The target is a GntR family transcriptional regulator from Kitasatospora aureofaciens.

Target sequence: MIGFVLDGRSRVATYMQLVLQVKQALRVGLAQPGDQLPKVREVARALAINPNTVLKAYRELEHEGLAEGRPGVGTFLVGTLAGPSLQHQAELRAELVAWLDRARVAGLSRDDLSALIDTTVRAAFDAPTAVAARTTGGET

Starting binder sequence: SSSFVEMLRERFREMSREELSELIEQLKAFRDFFRALYEASGSEEFYFIAQNYFLMSKYALLVFREKN

Folding the sequences together gives this model.
């Protein structure tokens, strides 16, 4: 069962903090397809937040194909997020750090980098094949 | 908070020592990856993600030590 923690100091919206925690748990195998998300009312009570915020998070997970509501029963995880091997992660991290250094030296601002990294990360984790297929067909 | 910690501890206790050790390494790798993204970009989402992986690794290590 997935539990949640909020960081009140974070500028990340509360519903997105919940979404990100579910995705992180799926990525590392702490949550799996078939697991039931905690009841909306239970989460809202435990975190002292509006139930509509929890509902918004669960709807976002459904929109991304990671969860499915079952009327009268609850919301269940139905998707998974693949994680790379430790060696692959180390290689990717080294490549990313080297690229970020080159981008900084080339004069990209922090805002430029933030936007580029955020877009790239979203494409890699939220729409795993659509971006790659579109790029291949995009005549570059 | 307490429900998050309790959920993590229960899940980690169900894992073998070998499985938990591999998970700890994976959690630390993700933490380091998103910390690097945060340091380069200043993105609050990357900071939040890295902190959550760090927290997970901390509780996993505590349970790992308990498995003697």
């Amino acid at each position: 069962m997935i539990g949640f923690v909020l960081d009140g100091r974070s500028r990340v919206a509360t519903y997105m903090q919940l979404v990100l925690q579910v995705k992180q748990a799926l990525r590392v195998g702490l949550a799996q397809p078939g697991d039931q998300l905690p009841k909306v009312r239970e989460v809202a009570r435990a975190l002292a937040i509006n139930p509509n915020t929890v509902l918004k998070a669960y709807r976002e997970l459904e929109h991304e194909g990671l969860a499915e509501g079952r009327p009268g029963v609850g919301t269940f995880l139905v998707g998974t997020l693949a994680g790379p091997s430790l060696q692959h992660q180390a290689e990717l991290r080294a490549e990313l750090v080297a690229w970020l250094d080159r981008a900084r030296v080339a004069g990209l601002s922090r805002d430029d980098l933030s936007a580029l990294i955020d877009t790239t990360v979203r494409a890699a984790f939220d729409a795993p094949t659509a971006v790659a297929a579109r790029t291949t067909g995009g005549e570059t | 908070s307490s429900s998050f910690v309790e959920m993590l501890r229960e899940r980690f206790r169900e894992m073998s020592r070998e499985e938990l050790s591999e998970l700890i390494e994976q959690l630390k790798a993700f933490r380091d990856f998103f910390r690097a993204l945060y340091e380069a970009s200043g993105s609050e989402e990357f900071y939040f993600i890295a902190q959550n992986y760090f927290l997970m690794s901390k509780y996993a290590l505590l349970v790992f030590r308990e498995k003697n």

All structures and effects on binding described here are computed, not measured, and may be mistaken.

## Trial 1: position 25

Glu25→Ile, in the binder's second helix, leaves predicted binding about the same. The glutamate lies against target Leu86, whereas the isoleucine has no lasting contact, so that interaction seems dispensable. The starting design remains the reference, the best design so far, on which each trial is built.

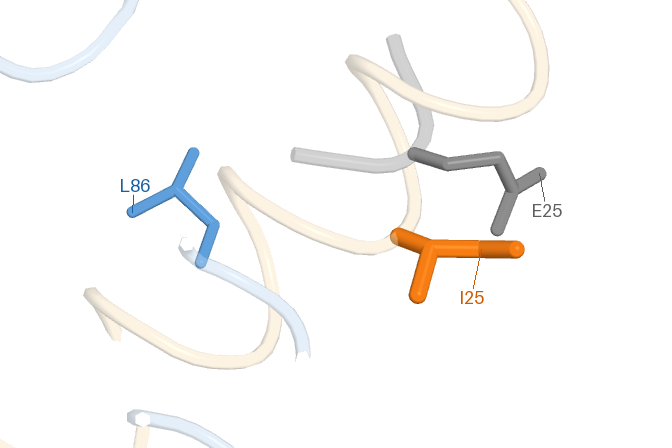
Glu25→Ile near target Leu86, with the old side chain in gray, the new one in orange and the target residue in blue. Here and below, any dashes link polar atoms that lie close in one sampled model; the text follows the consensus of the predictions, so the two can differ.

## Trial 2: positions 37, 39, 48 and 55

With Leu37→Ile, Glu39→His, Phe48→Met and Leu55→Trp, the design is expected to be a weaker binder. In the reference, binder Leu37 meets target Leu96 and Ile117, and binder Phe48 sits among target Asp7, Gln17, Leu20 and Gln21. The other two positions hardly engage. Losing the well-surrounded ring is a plausible cause, but the variant cannot be placed reliably and no edit is isolated.

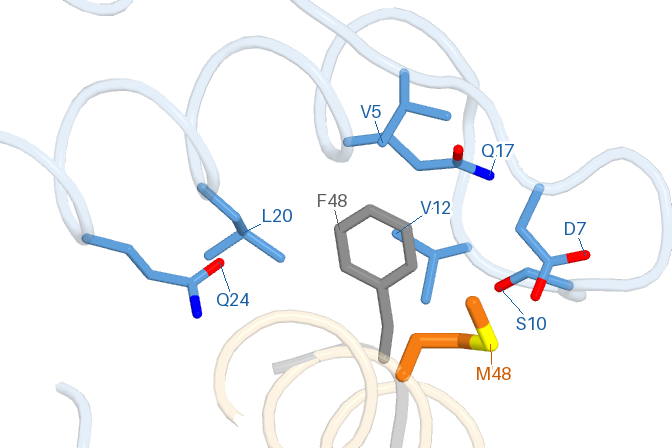
Phe48→Met overlaid on the reference pose, with target Asp7, Gln17, Leu20 and Gln24.

## Trial 3: positions 4 and 45

Phe4→Ala and Glu45→Tyr together give a predicted loss. In the first helix, binder Phe4 covers target Gly3, Phe4 and Val5, and alanine no longer reaches the valine. In the third, binder Tyr45 keeps the glutamate's contact with target Val12 and adds Met16 and Leu20. Either edit could be responsible, despite the tyrosine's wider reach.

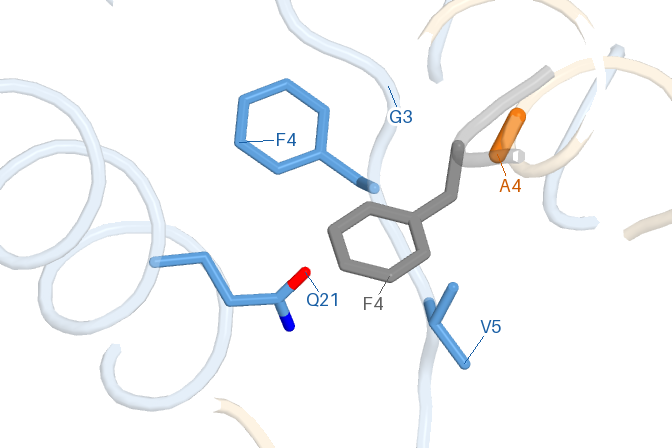
Binder Phe4→Ala beside target Gly3, Phe4, Val5 and Gln21.

## Trial 4: position 38

The predicted effect of Tyr38→Glu is negative. This second-helix tyrosine only grazes target Arg110, and glutamate forms no stable pairing there despite its opposite charge. Elsewhere, binder Glu45 picks up target Leu20 and binder Tyr53 picks up target Val28. These contacts do not explain the loss.

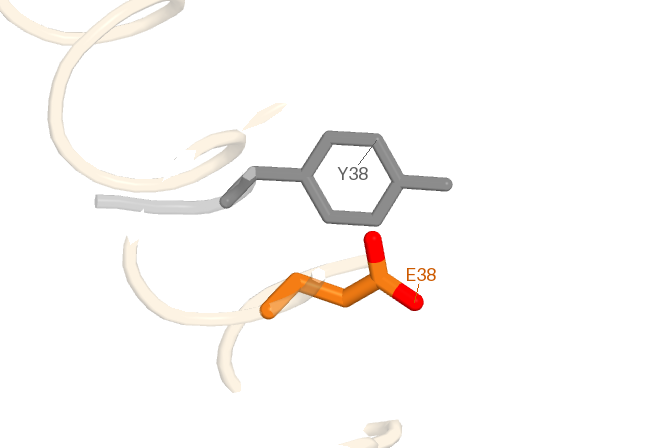
Tyr38→Glu, with no target residue near enough to draw.

## Trial 5: positions 11, 30, 36 and 40

Predicted binding is weaker after Arg11→Ala, Phe30→Ile, Ala36→Tyr and Ala40→Val. Removing binder Arg11 costs a salt bridge to target Asp35 and a hydrogen bond to the backbone of target Leu30. Binder position 30 trades target Arg27, Val28, Pro84 and Gln89 for Arg93.

The new tyrosine lies against target Val97 and Leu100 and hydrogen-bonds to Asp101, while binder position 40 exchanges target Leu100 for a backbone hydrogen bond with Arg110. The lost salt bridge may matter, but the whole binder shifts and no single edit can be blamed.

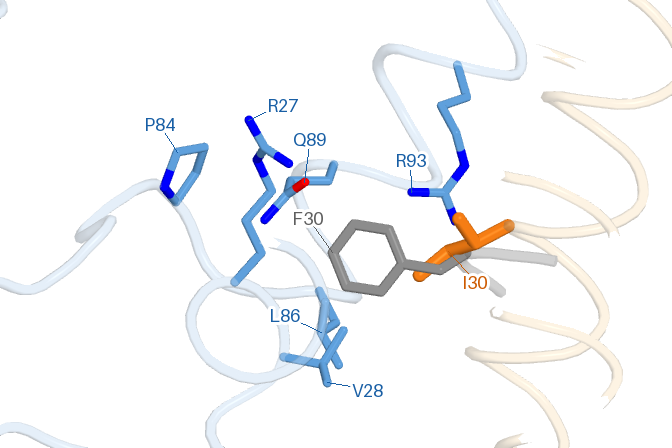
Phe30→Ile with target Arg27, Val28, Pro84, Gln89 and Arg93.

## Trial 6: position 46

Phe46→Met is predicted to be neutral. The third-helix ring rests on target Ile117 and Val121, while methionine finds no regular partner. Binder Glu25 also leaves target Leu86. The ring's hydrophobic contacts apparently contribute little, and the edit is not kept.

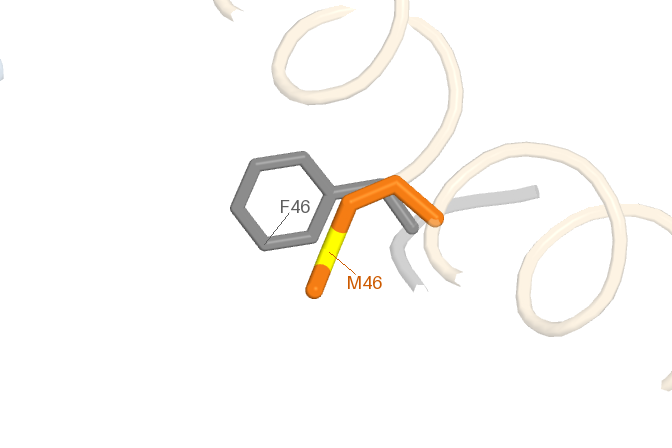
Phe46→Met, with the old binder overlaid on the new pose and no target residue close enough to show.

## Trial 7: positions 7 and 49

Met7→Arg with Ile49→Pro produces a large predicted loss. In the reference, binder Met7 touches target Gly3, and binder Ile49 meets target Leu20 while its backbone hydrogen-bonds to target Gln24. The variant has no dependable pose. Proline lacks the amide hydrogen a helix relies on and may distort the third helix, although the arginine could also contribute.

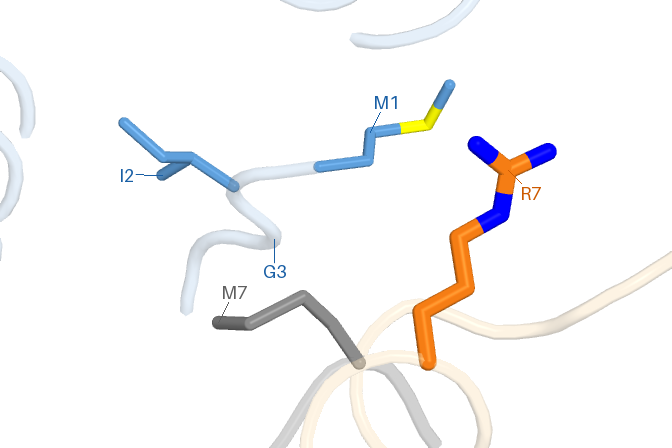
Met7→Arg overlaid on the reference pose, near target Met1, Ile2 and Gly3.

## Trial 8: position 53

Tyr53→Phe makes predicted binding weaker. The ring still lies against target Gln24 and now reaches Val28. However, binder Ile49 loses its backbone hydrogen bond to target Gln24, and binder Leu23 and Glu25 part from target Val28 and Leu86, respectively. Only a hydroxyl is removed, which suggests that it helps seat the third helix.

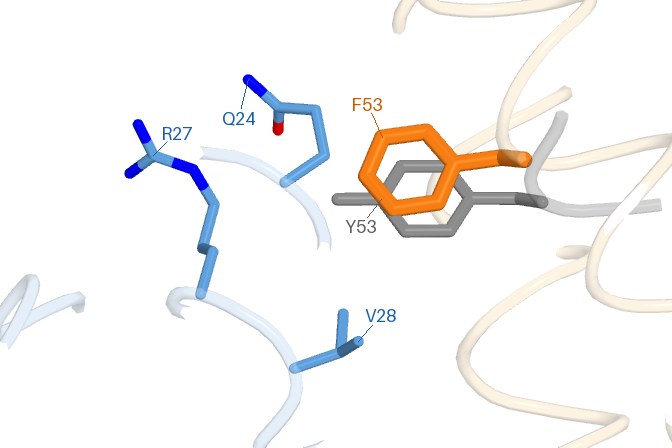
Tyr53→Phe with target Gln24, Arg27 and Val28.

## Trial 9: positions 27, 41, 45 and 46

The design carrying Leu27→Val, Ser41→Arg, Glu45→Asp and Phe46→Ile is expected to be a much weaker binder. The original residues touch target Val28, Ser114, Val12 and the Ile117/Val121 pair, respectively. No trustworthy pose emerges for the variant. Arginine may crowd the serine's site, and valine and aspartate suit helices less well than the residues they replace, but these possibilities cannot be separated.

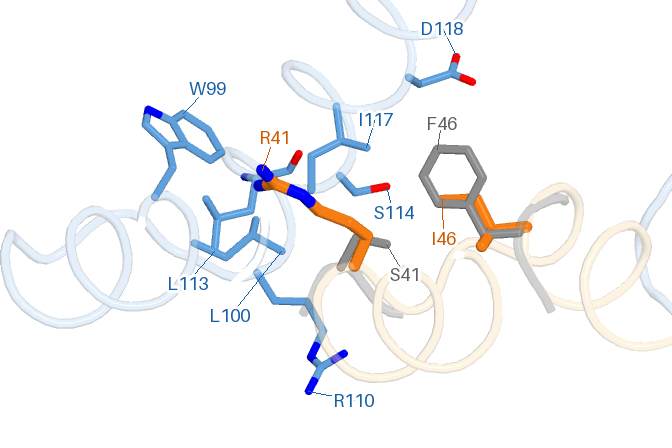
Ser41→Arg and Phe46→Ile overlaid on the reference pose, with target Leu100, Arg110, Ser114 and Ile117.

## Trial 10: positions 52 and 56

Asn52→Ile and Met56→Phe, a turn apart on the third helix, bring a large predicted gain. Binder Asn52 touches and hydrogen-bonds to target Gln24. Isoleucine gives up that bond but spans target Leu20, Gln21 and Gln24. Binder Met56 reaches only target Leu30, whereas phenylalanine also covers Gln24 and Ala25.

The likely benefit is a continuous nonpolar surface against this target helix, whose glutamines offer carbon chains as well as polar tips. An exposed hydrogen bond competes with water, so trading it for burial can pay. Smaller contacts also rearrange, with binder Phe4 reaching target Ala25, for example. Neither edit can take sole credit, and both enter the new reference.

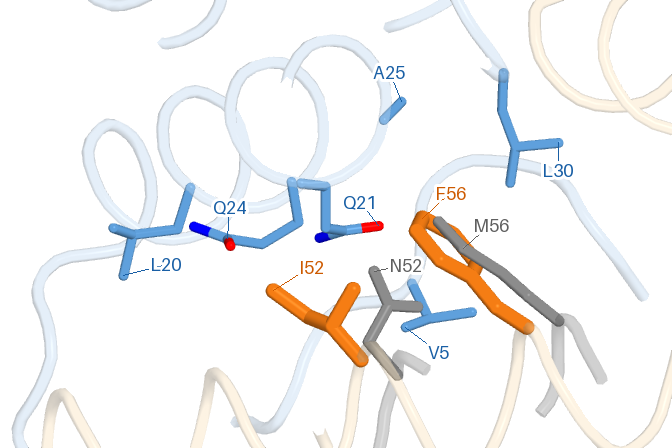
Asn52→Ile and Met56→Phe with target Leu20, Gln21, Gln24, Ala25 and Leu30.

## Trial 11: position 53

For Tyr53→Arg, the predicted effect is strongly negative. In the current reference, the tyrosine hydrogen-bonds to target Gln24 and rests against both it and Val28. Arginine retains the bond and the valine contact but no longer lies along the glutamine. Binder Phe30 and Ala36 also lose target Val28 and Val97, respectively. Taken with trial 8, this suggests that the site favors a ring and a polar tip together.

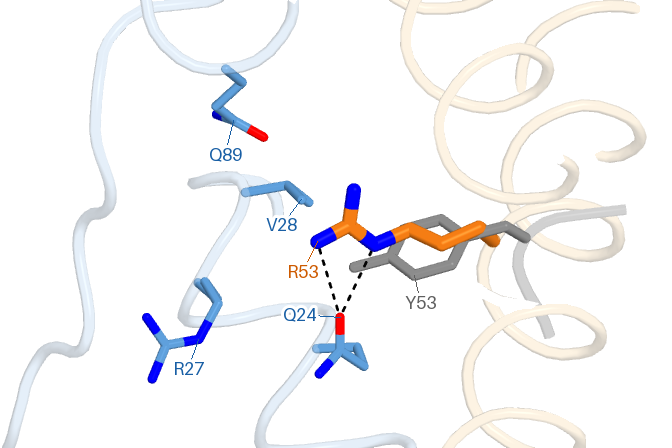
Tyr53→Arg with target Gln24, Arg27, Val28 and Gln89.

## Trial 12: position 48

Phe48→Tyr results in a predicted loss. The ring keeps its contacts with target Asp7, Gln17 and Leu20, and the tyrosine adds hydrogen bonds to target Gln17, Gln21 and the Val5 backbone. The contacts alone do not account for the result. Possibly the new bonds fail to repay the cost of stripping water from the hydroxyl.

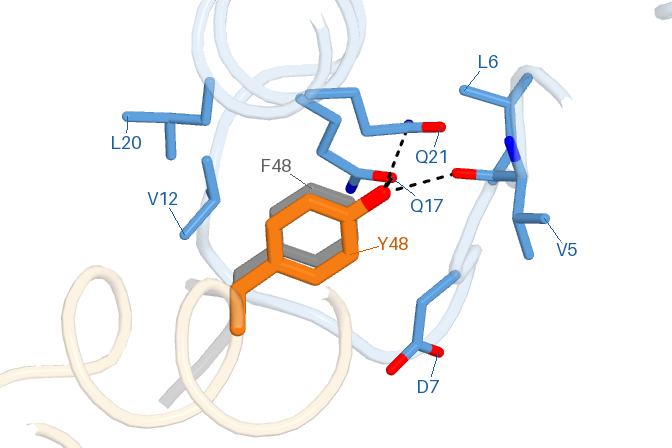
Phe48→Tyr among target Val5, Asp7, Gln17, Leu20 and Gln21.

## Trial 13: position 45

With Glu45→Gln, predicted binding is weaker. Both side chains touch target Leu20, but binder Ala36 and Ala40 come away from target Val97 and Leu100. Because the edit removes a charge with little change in shape, the acid may help position the binder, although no salt bridge is seen.

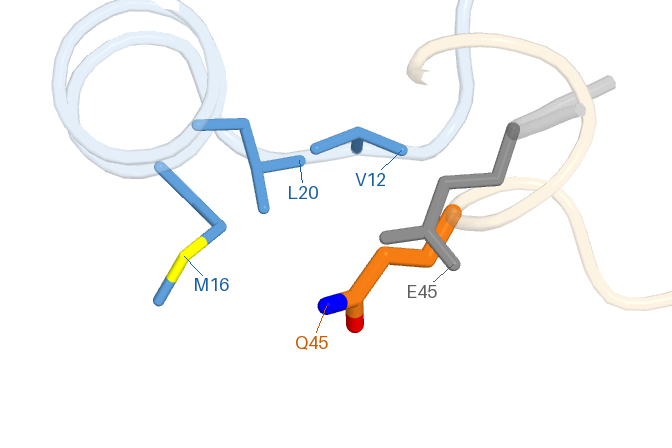
Glu45→Gln with target Val12, Met16 and Leu20.

## Trial 14: position 30

The Phe30→Leu variant is expected to be a stronger binder. The second-helix phenylalanine touches target Arg27, Val28 and Arg93, and leucine retains only Arg93. Binder Phe48 also loses target Asp7, so added contact is not the explanation. A smaller, helix-friendly side chain may fit more easily. Isoleucine makes the same contact in trial 5, where other edits obscure its effect. The leucine joins the reference.

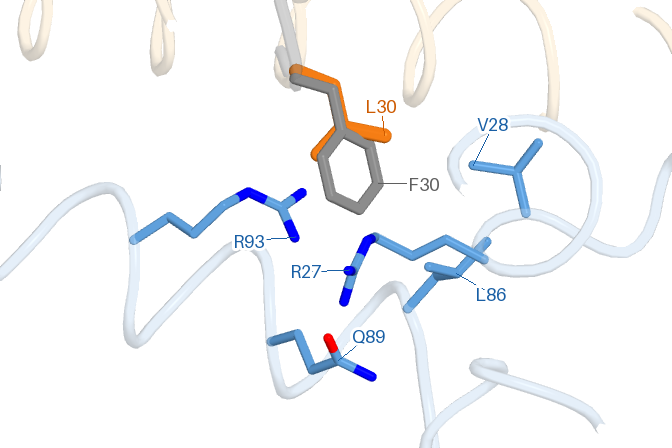
Phe30→Leu with target Arg27, Val28, Leu86, Gln89 and Arg93.

## Trial 15: positions 5, 7, 25 and 44

The predicted effect of Val5→Tyr, Met7→Ile, Glu25→Lys and Glu44→Asp is positive. Binder Val5 touches target Ile2 and Gly3, whereas tyrosine lies on target Met1 and forms a backbone-to-backbone hydrogen bond with Ile2. Binder Ser3 and Phe4 gain hydrogen bonds to the same stretch of backbone. At binder position 7, isoleucine keeps target Asp35 and adds Ala31.

Neither residue at binder position 25 holds a contact, and both acids at 44 touch target Arg11. Binder Leu27 and Phe48 lose target Val28 and Leu20, respectively. A better hold on the target's N-terminus plausibly explains the gain, though no edit is tested alone. All four are carried forward.

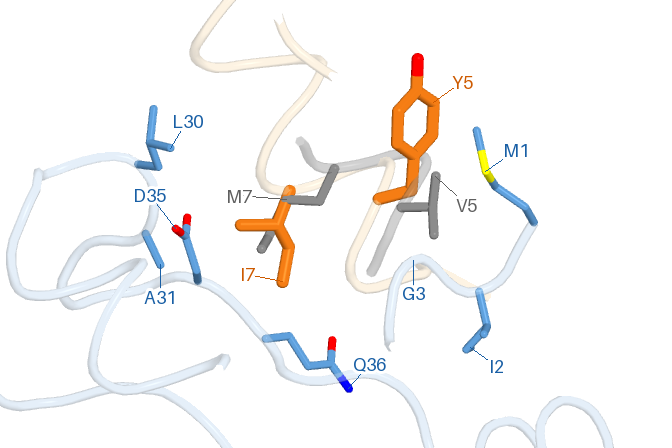
Val5→Tyr and Met7→Ile with target Met1, Ile2, Gly3, Ala31 and Asp35.

## Trial 16: position 2

Ser2→Pro leaves predicted binding essentially unchanged. The serine, in the binder's opening loop, hydrogen-bonds to the backbone of target Gln36. Proline merely brushes target Gln36, Leu37 and Pro38, but binder Ser1 now contacts target Gln36 and bonds to the Lys39 backbone, perhaps compensating. The reference keeps its serine.

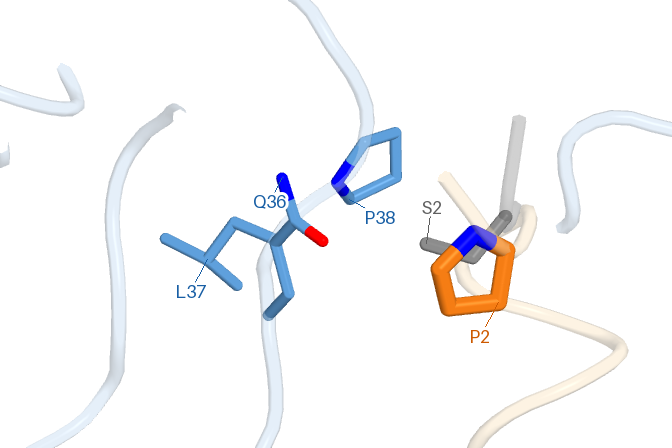
Ser2→Pro beside target Gln36, Leu37 and Pro38.

## Trial 17: positions 23 and 26

Combining Leu23→Met and Gln26→Leu gives a predicted loss. Locally, little changes in the second helix: binder position 23 stays at the fringe of the interface, and 26 remains against target Leu86. Farther away, binder Phe4 and Tyr5 lose their backbone bonds to target Ile2, and binder Ile7 leaves target Ala31. This loosening of the first helix may be the cost.

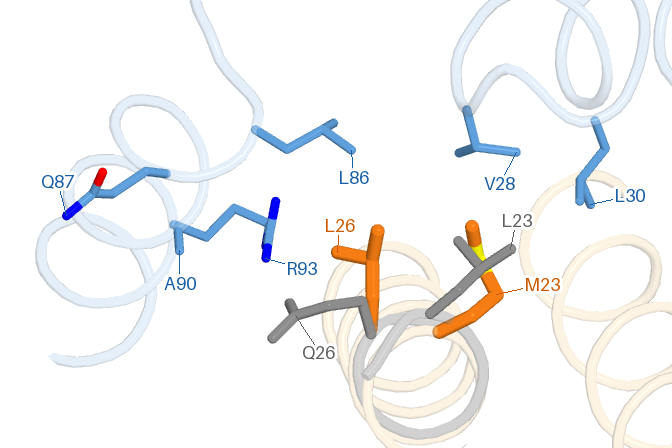
Leu23→Met and Gln26→Leu with target Val28, Leu30, Leu86 and Ala90.

## Trial 18: position 26

Predicted binding is weaker with Gln26→Leu alone. Leucine preserves the contact with target Leu86, yet the same bonds to target Ile2 and contact with Ala31 disappear. New contacts, including a hydrogen bond from binder Arg11 to target Gln32, apparently do not compensate. This edit could therefore account for the loss in trial 17, though how it affects the first helix is unclear.

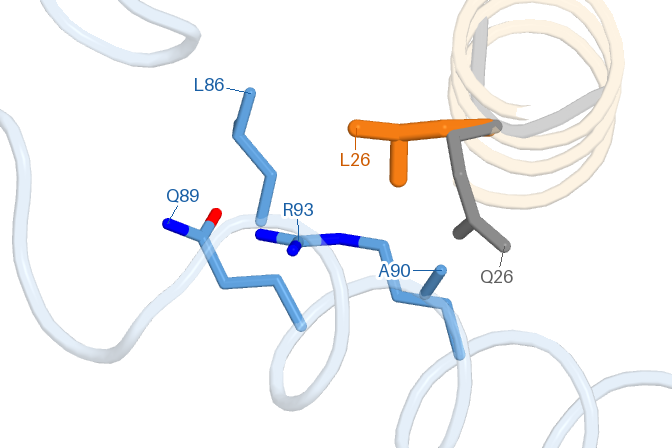
Gln26→Leu, with the old binder overlaid on the new pose, near target Leu86, Gln89, Ala90 and Arg93.

## The final design

The best design is the reference from trial 15, which is expected to be a much stronger binder than the start. It carries Val5→Tyr, Met7→Ile, Glu25→Lys, Phe30→Leu, Glu44→Asp, Asn52→Ile and Met56→Phe.

Final binder sequence: SSSFYEILRERFREMSREELSELIKQLKALRDFFRALYEASGSDEFYFIAQIYFLFSKYALLVFREKN

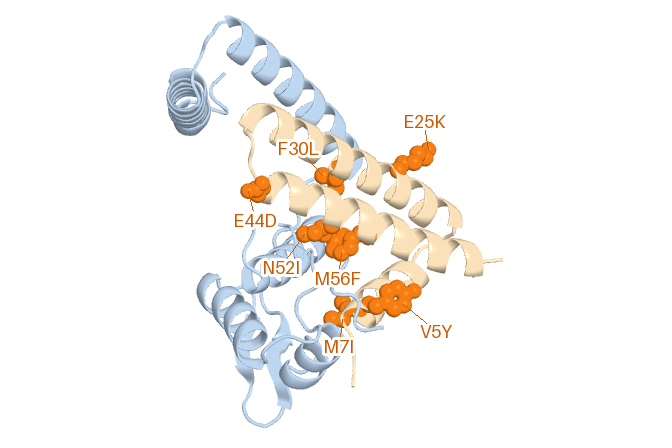
The final complex, with the target in pale blue, the binder in pale orange and side chains that differ from the start as orange spheres.

## What this target wants

Above all, the predictions favor hydrophobic coverage of target Leu20, Gln21, Gln24, Ala25 and Leu30, supplied jointly by binder Ile52 and Phe56. On the same binder helix, they prefer phenylalanine to tyrosine at 48, glutamate to glutamine at 45, and tyrosine at 53, where it both covers and hydrogen-bonds to target Gln24.

In the favored first helix, binder Phe4 and Tyr5 lay their rings against the target and pair through their backbones with target Ile2. Binder Ile7 meets target Ala31, and binder Arg11 forms a salt bridge with target Asp35. The evidence for these positions comes from combined edits. The binder's second helix does better with leucine at 30, while keeping glutamine at 26 and tyrosine at 38.

The predictions argue against removing either the ring or the hydroxyl at binder position 53 and, less directly, against proline within the third helix. They also caution against choosing edits by contacts alone: extra hydrogen bonds at binder position 48 accompany a predicted loss, while a smaller side chain at 30 gives a predicted gain.